The binding site on the dinitrogenase iron-molybdenum cofactor biosynthesis protein from Selenomonas sp. poses a mixed chemical problem. An exposed strand offers backbone hydrogen bonds beside acidic side chains, while neighbouring helices present hydrocarbon surface interspersed with glutamine and arginine. A binder, here a nanobody, has to cover the nonpolar patches without stranding the polar groups. All structures and binding effects described here are computational predictions, not measurements.

Target sequence: MCMSYRIAAASSDGVQIDRHFGHAETFSIFEVEENGQGPALKARRAVSPPCQHGSHDAQAMQAVTAALADCRYVLAEAIGGGAAAALRARGITPLETEDTMPVAQAVQQVLVYERRQHLHRRQG

Starting nanobody: EVQLVESGGGLVQAGGSLGLSCSASGLIFSIFLTGWYRQAPGKQREFVARILAAGLKLYADTVKGRFTISRDNAKNTVYLQMNSLKPEDTAVYYCSSEDYSLNDYWGQGTLVTVSS

This is the structural model for those sequences.
């Protein structure tokens, strides 16, 4: 019955958001409960990077976005236009840091952001 | 209270570039996010880009890859760098901020005209 959502962060070490989406090999998956509990690290999910193999980029992109389909947010240093569109088509909000950023800091900002988006949906 | 002032609008040729600034004054510690929105004549206002207090950024699909939002905390200024401009980017651009208490603040807007 607990309402929750997930955040995927592109991180090579679990500490820093340090990869472009297209080159990320691992995502840290956090779960946040809307009743105030969280964020909790649930998994580090391995993927094959979608931008390293030429003629297979579309299939690889689809596989990565499908592997993250349980997430509401995806965080990376950069997320290209095609990737951003694929994520949004699945209802996933792409967020870019543009610089290396601590995962904990970024996830906390998403928690505040989602709460405000939830409040706007209730009022509107 | 927070006051926002946009600047940098003007006339530019298609394919050109223009930088907008949004200067904030007042109780700025409380600002959680700042964004850019635009309104073309006869159309509804639409989201362009948003930057959160820690630096996370998001963009509308129509501007992704061409526009960049950034912030200079020392100057309390948020920027929108607009590259590869198209006539459909013509609009009044508004800066807006939201504080942690859910209050919204808006600038008066700056006109950007992109000629073909």
């Amino acid at each position: 019955m607990c309402m929750s959502y997930r955040i995927a962060a592109a991180s090579s070490d679990g500490v820093q958001i340090d990869r472009h989406f297209g080159h990320a090999e691992t995502f840290s998956i956090f779960e946040v409960e809307e009743n105030g509990q969280g964020p909790a690290l649930k998994a580090r999910r391995a993927v094959s990077p979608p931008c390293q193999h030429g003629s297979h980029d579309a299939q690889a992109m689809q596989a990565v976005t499908a592997a993250l389909a349980d997430c509401r947010y995806v965080l990376a240093e950069a997320i290209g236009g095609g990737a951003a569109a694929a994520l949004r088509a699945r209802g996933i909000t792409p967020l870019e840091t543009e610089d290396t950023m601590p995962v904990a800091q970024a996830v906390q900002q998403v928690l505040v952001y989602e709460r405000r988006q939830h409040l706007h949906r209730r009022q509107g | 209270e927070v006051q926002l002032v946009e600047s940098g609008g003007g006339l530019v040729q298609a394919g050109g570039s223009l930088g907008l600034s949004c200067s904030a004054s007042g109780l700025i510690f409380s600002i959680f996010l700042t964004g850019w929105y635009r309104q073309a004549p006869g159309k509804q206002r639409e989201f362009v880009a948003r930057i959160l207090a820690a630096g996370l950024k998001l963009y509308a699909d129509t501007v992704k890859g061409r526009f960049t939002i950034s912030r200079d905390n020392a100057k309390n200024t948020v920027y929108l760098q607009m590259n590869s401009l198209k006539p459909e980017d013509t609009a009044v651009y508004y800066c807006s901020s939201e504080d942690y208490s859910l209050n919204d603040y808006w600038g008066q807007g700056t006109l950007v005209t992109v000629s073909s």

Numbering is sequential along each chain rather than by an antibody scheme, and residues not labelled as the target's belong to the nanobody. Each variant is built on, and compared with, the parent sequence, meaning the best design so far.

## Variant 1

The swaps are L33->N/Y59->V/S101->A. L33 in CDR1 rests against target Y113, Y59 in CDR2 grazes target R88 and E96, and S101 in CDR3 grazes target R116. The variant comes out far behind in the prediction. It cannot be placed reliably, so the cause is unresolved.

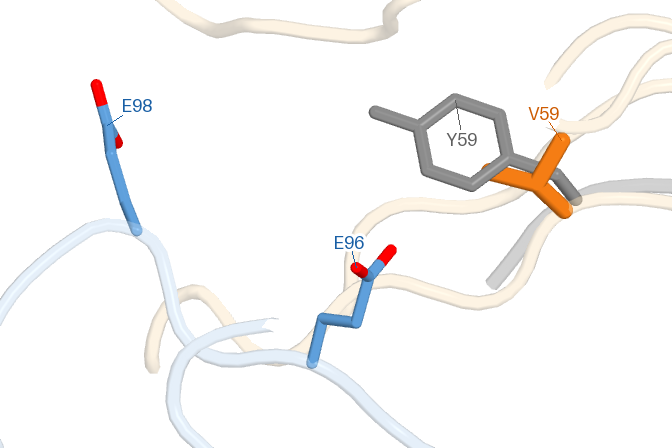
Y59->V near target E96 and E98, with the old side chain gray, the new one orange and target residues blue. Each close-up shows one of several predicted models, with close polar atoms joined by dashes; the text follows the consensus of the predictions, so the two can differ.

## Variant 2

In R50->L/Y59->G/Y100->F, R50 starts out hydrogen-bonded to target Y113 and Y59 is peripheral. Y100 touches target V112 and bonds through its backbone to target R116. Predicted affinity is lower. F100 keeps those contacts and the G59 backbone bonds to target R88, but L50 only packs against the tyrosine. The missing hydrogen bond may contribute.

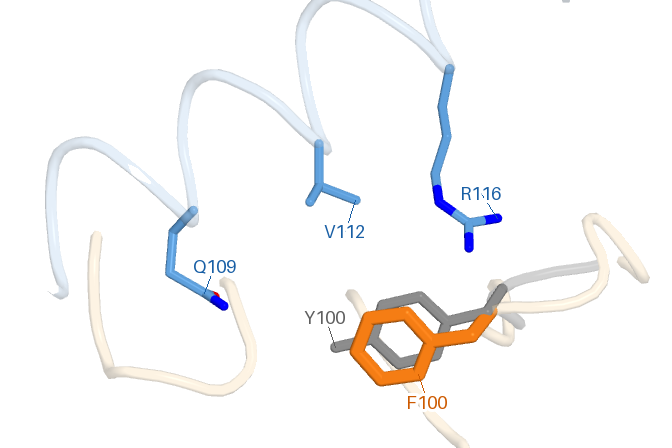
Y100->F beside target Q109, V112 and R116.

## Variant 3

K57->R/E98->D/Y100->A alters Y100 and two charged residues. K57 pairs backbones with target E96 and salt-bridges target E98, while the nanobody's own E98 engages target R116 and H120. The modelled interaction gets much weaker, with no dependable pose. Charges are preserved, so side-chain reach or the missing ring may matter.

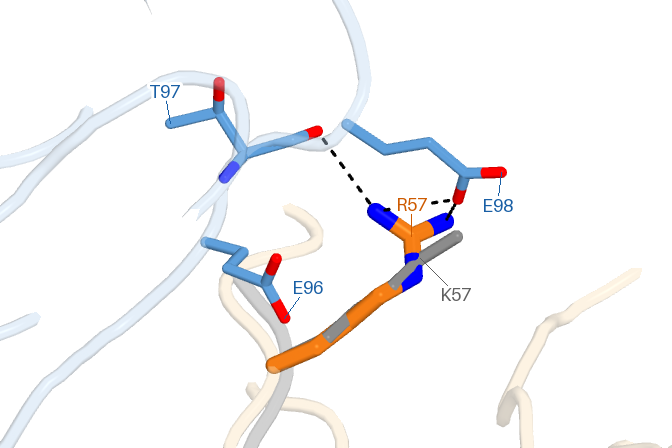
K57->R beside target E96, T97 and E98.

## Variant 4

F32->S/R50->N/A53->P replaces the CDR1 ring lying across target V112, Y113 and R116, the arginine bonded to target Y113, and an alanine whose backbone bonds to target Q109. Predicted affinity is far lower. S32 and N50 scarcely reach the target, and P53 packs without hydrogen bonding. The helix probably loses both cover and polar partners.

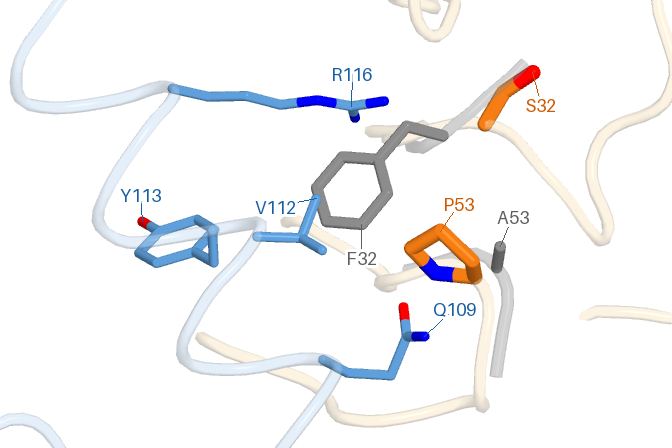
F32->S and A53->P beside target Q109, V112, Y113 and R116.

## Variant 5

Before A53->R/Y100->S/L102->Q, A53 bonds to target Q109, Y100 covers target V112, and L102 leans on target R116. This variant comes out behind in the prediction. S100 keeps the backbone bond to target R116 but leaves the valine, while R53 and Q102 only brush the helix. Looser contact is a plausible cause.

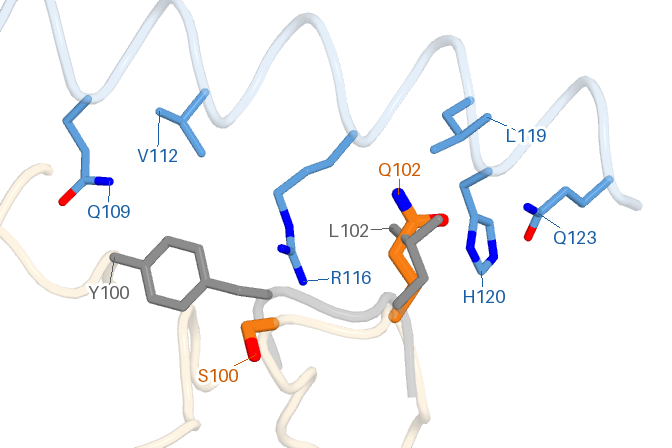
L102->Q and Y100->S near target V112, R116, L119 and H120.

## Variant 6

L52->F/L56->F/Y100->G removes the Y100 ring and enlarges two CDR2 leucines: L52, against target Y113, and L56, against target M101 and A106. The modelled interaction becomes much weaker. No trustworthy pose emerges, leaving crowding in CDR2 or a floppier CDR3 as conjectures.

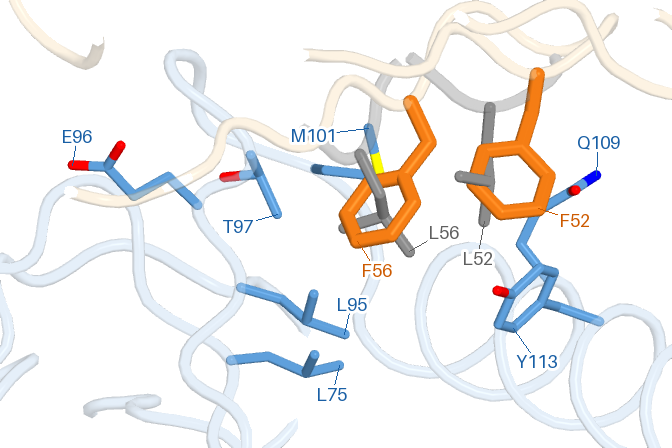
L56->F and L52->F near target L95, M101, Q109 and Y113.

## Variant 7

F32->P/S101->G/L102->F changes the ring over target V112 and Y113, together with two CDR3 residues that touch target R116. Predicted affinity is much lower, and the complex is uncertain. Proline may distort CDR1 as well as removing aromatic cover.

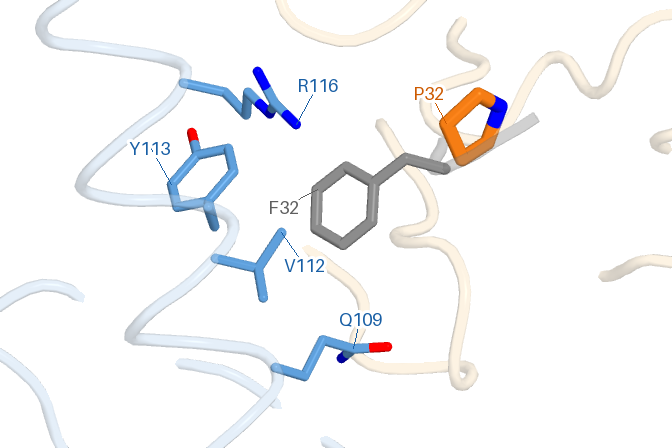
F32->P beside target Q109, V112, Y113 and R116.

## Variant 8

A54->L/K57->I/L58->D falls entirely within CDR2. A54 touches target Q105 and Q109, K57 salt-bridges target E98, and L58 rests on target L95. The variant comes out ahead in the prediction and becomes the parent sequence.

D58 still touches target L95, but adds a salt bridge to target R88 and a hydrogen bond to target Y113. I57 keeps the backbone pairing and lies against target E96 and E98, L54 packs on target Q109, and G55 now pairs backbones with target E98. Aspartate plausibly satisfies polar groups that leucine cannot, and β-branched isoleucine suits a strand, though no swap is tested alone.

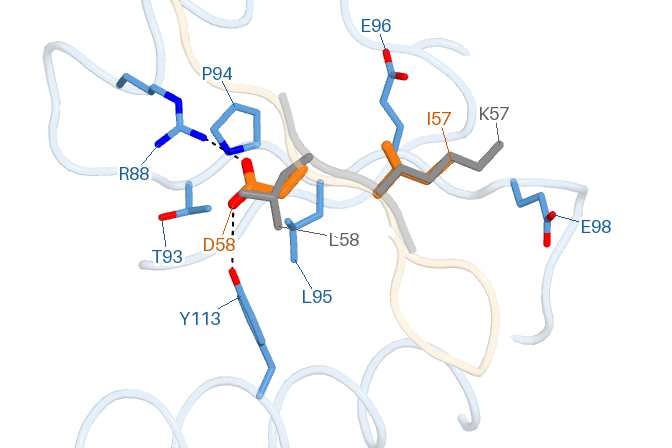
K57->I and L58->D near target R88, L95, E96, E98 and Y113.

## Variant 9

I28->V/F29->S/L52->F changes two CDR1 residues with no lasting target contact, plus the leucine against target Q109 and Y113. Predicted affinity is essentially unchanged, and the parent sequence stays. F52 covers the same residues, suggesting room for a ring, although the bond from D58 to target Y113 is among the contacts lost.

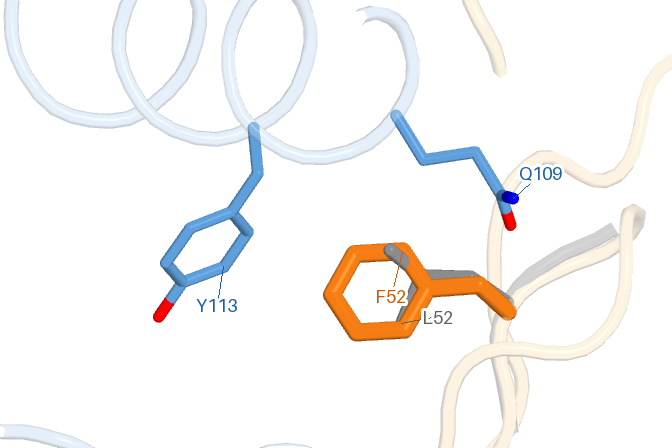
L52->F beside target Q109 and Y113.

## Variant 10

In I51->M/A53->T/L54->F, I51 initially lies against target E98, while A53 grazes and L54 packs on target Q109. The prediction comes out about level, so nothing is carried forward. M51 and F54 keep those partners and T53 makes no steady contact. Positions 51 and 54 appear to accept other hydrophobic shapes.

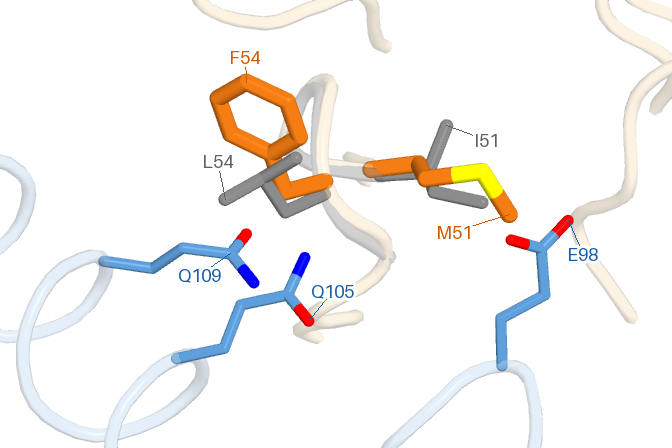
L54->F and I51->M near target E98, Q105 and Q109.

## Variant 11

L33->W/A53->S/L102->G replaces leucines resting on target Y113 and on target R116 and L119, respectively, and the alanine beside target Q109. The modelled interaction gets stronger, making this the parent sequence. S53 hydrogen-bonds to target Q109, a small hydroxyl meeting an amide, which may account for some of the gain. W33 has no steady target contact and G102 hardly any, so contacts do not explain their role.

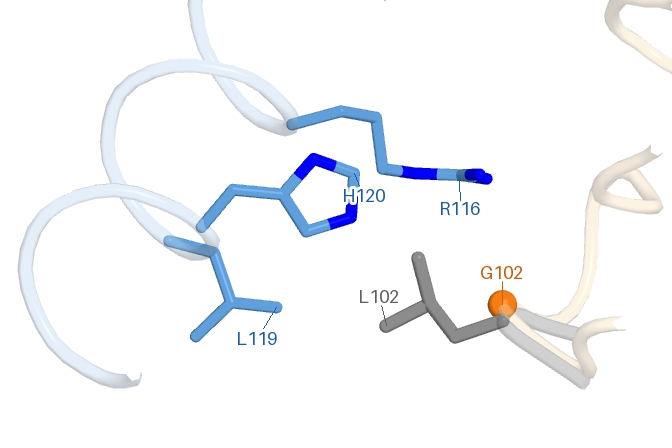
L102->G near target R116, L119 and H120.

## Variant 12

The swaps are L56->V/D58->N/D99->S. L56 nestles among target T97, M101, A106 and Q109, D58 links target R88 and Y113, and the D99 backbone bonds to target R116. Predicted affinity drops sharply. The pose shifts: V56 touches only target L95, N58 forms no salt bridge, and S99 disengages. Lost reach at 56 and lost charge at 58 are likely contributors.

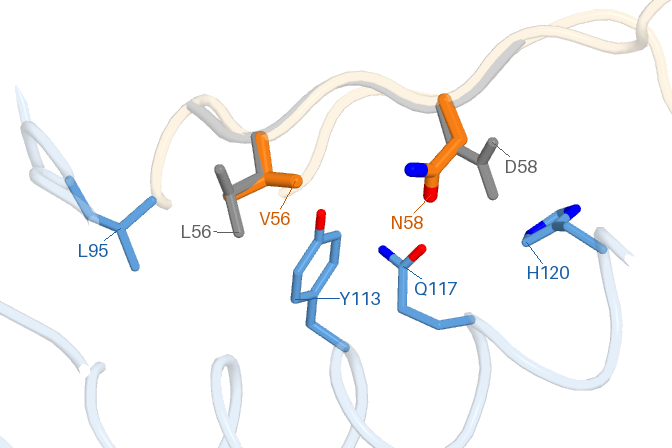
L56->V and D58->N near target L95, Y113, Q117 and H120, with the old binder laid onto the new pose.

## Variant 13

W33->Y/L52->F/I57->K changes the tryptophan that lacks steady contact, the leucine on target Q109 and Y113, and the isoleucine along the target strand. It comes out far behind in the prediction. Y33 reaches target Y113 and K57 regains its salt bridge, but G55 loses its backbone pairing and S53 its hydrogen bond. Since F52 was tolerated in variant 9, suspicion falls on positions 33 and 57.

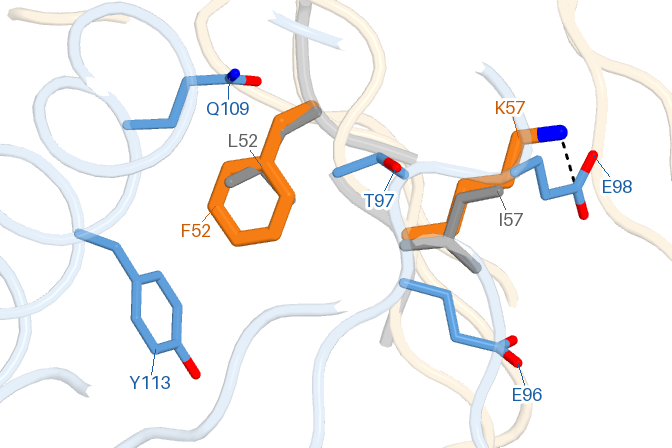
I57->K and L52->F near target E96, E98, Q109 and Y113.

## Variant 14

I51->P/Y100->L/G102->Q affects the isoleucine against target E98 and two CDR3 residues at target R116, one backbone-bonded and one barely in contact. The modelled interaction is far weaker, and no pose is credible. Proline may disrupt the strand leading into CDR2.

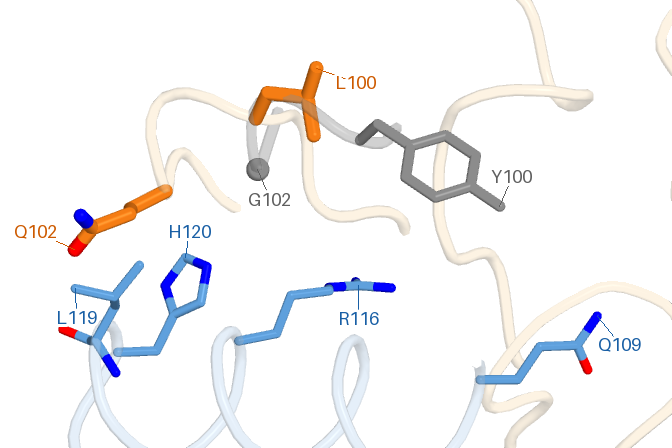
G102->Q and Y100->L near target Q109, R116, L119 and H120.

## Variant 15

In G55->P/L56->I/G102->R, G55 begins paired with the backbone of target E98, L56 sits between the target's strand and helix, and G102 skims target R116. Predicted affinity is much lower. I56 remains well surrounded, but P55 has no amide hydrogen and loses the pairing, while R102 brings positive charge close to target R116. Either could be costly.

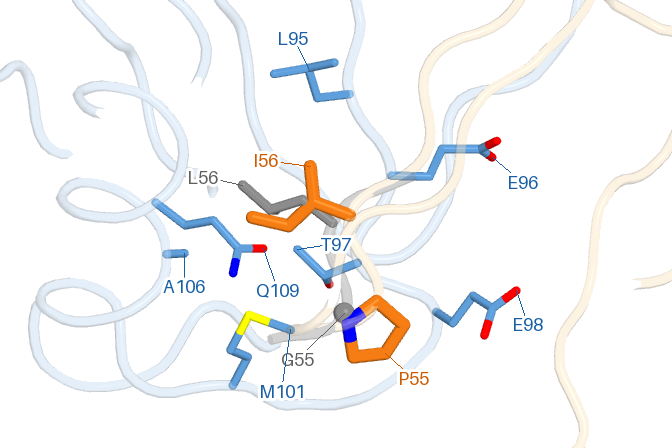
L56->I and G55->P near target L95, E98, M101, A106 and Q109.

## Variant 16

L56->F/E98->Q/Y100->Q replaces the leucine beside target M101 and A106, the glutamate engaging target R116 and H120, and the tyrosine backbone-bonded to target R116. The prediction puts it far behind, without a reliable pose. Glutamine cannot form the salt bridge, and phenylalanine may be too bulky at 56, as in variant 6.

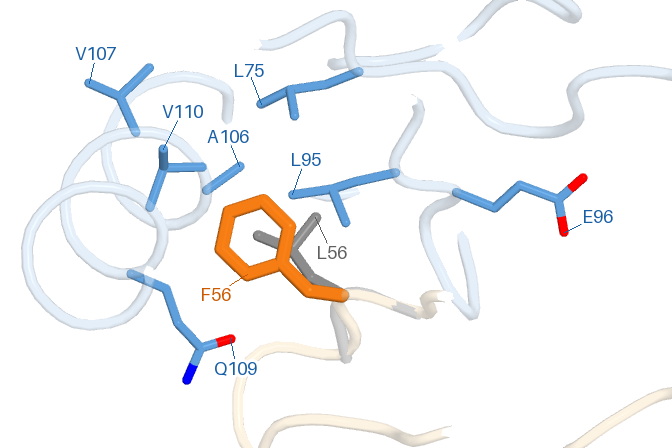
L56->F near target L95, A106, Q109 and V110, with the variant laid onto the earlier design's pose.

## Variant 17

R50->S/G55->S/G102->S puts serine in place of the arginine bonded to target Y113 and the glycines at target E98 and R116. The modelled interaction weakens greatly, and placement is uncertain. Serine is probably too short at 50 and may disfavor backbone angles that the glycines allow.

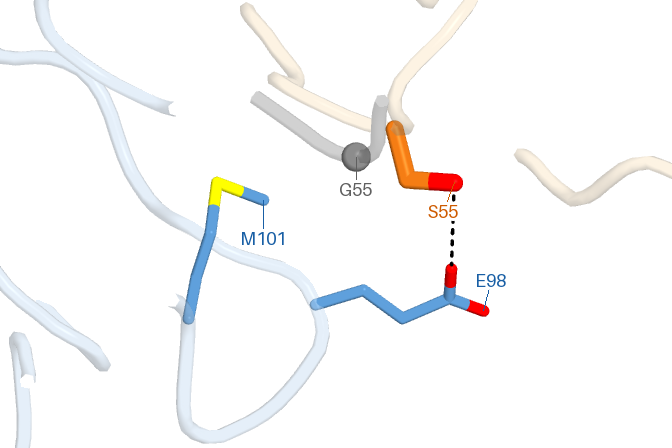
G55->S beside target E98 and M101.

## Variant 18

L54->A/I57->K/D58->L restores the starting residues where the parent sequence contacts target Q109, the target strand, and target R88 and Y113. Predicted affinity is far lower. A54 still bonds to target Q109. K57 pairs backbones without a salt bridge, and L58 packs but makes neither polar link. This reversal supports the variant 8 swaps as a group.

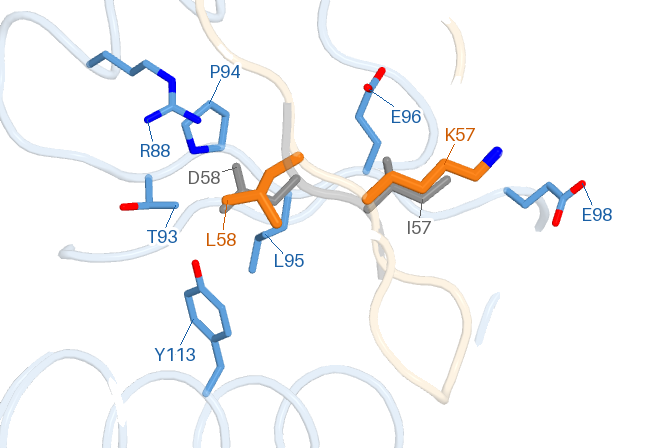
D58->L and I57->K near target R88, L95, E96, E98 and Y113.

## Variant 19

F32->I/L52->Y/L54->I alters the cover over the target helix: F32 spans target Q109, V112 and Y113, L52 touches target Q109 and Y113, and L54 bonds through its backbone to target Q109. The variant comes out far behind in the prediction. I32 disengages, Y52 touches only the tyrosine, I54 loses the backbone bond, and D58 leaves target Y113. Hydrophobicity without the matching shape seems insufficient.

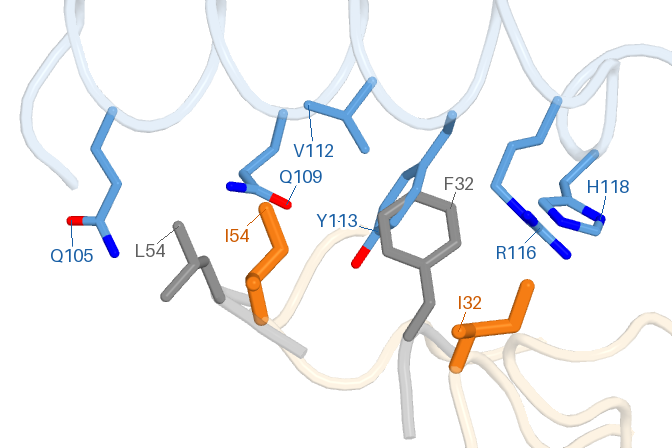
L54->I and F32->I near target Q105, Q109, V112, Y113 and R116.

## What the target wants

The best design overall is variant 11, which carries L33->W/A53->S/A54->L/K57->I/L58->D/L102->G. Its interface is modelled with confidence, and its predicted affinity is far higher than the starting nanobody's.

Final nanobody: EVQLVESGGGLVQAGGSLGLSCSASGLIFSIFWTGWYRQAPGKQREFVARILSLGLIDYADTVKGRFTISRDNAKNTVYLQMNSLKPEDTAVYYCSSEDYSGNDYWGQGTLVTVSS

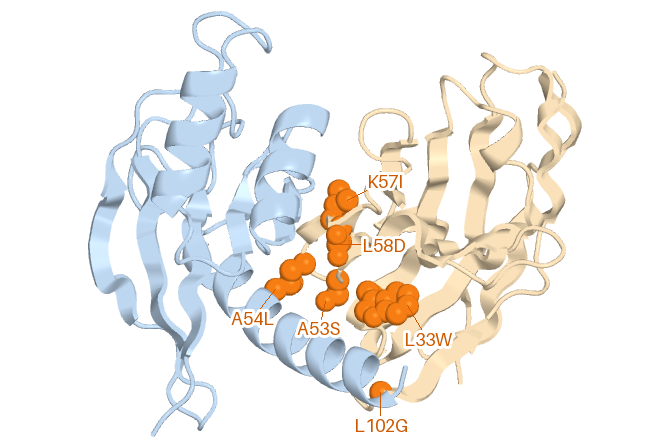
The final complex, with the target pale blue, the nanobody pale orange and side chains that differ from the start as orange spheres.

Because swaps come in groups, preferences at single positions are inferences. The predictions favor an interface centred on CDR2, with G55 and I57 pairing with the backbone of target E98 and E96, and L56 fitting beside target M101 and A106. They favor aspartate at 58 between target R88 and Y113, serine at 53 for target Q109, and F32 and R50 against target Y113. Positions 51, 52 and 54 tolerate some hydrophobic alternatives.

Around this core, the modelled complex uses charge pairs: framework D61, K64 and R71 meet target R88, E96 and E98, respectively, and the nanobody's E98 meets target R116, which also bonds to the backbone of D99 and Y100.

The predictions disfavor variants that put proline in CDR1 or CDR2, replace the rings at 32 or 100, reshape L56, shorten R50, neutralize D58, return lysine to 57 or bring positive charge near target R116.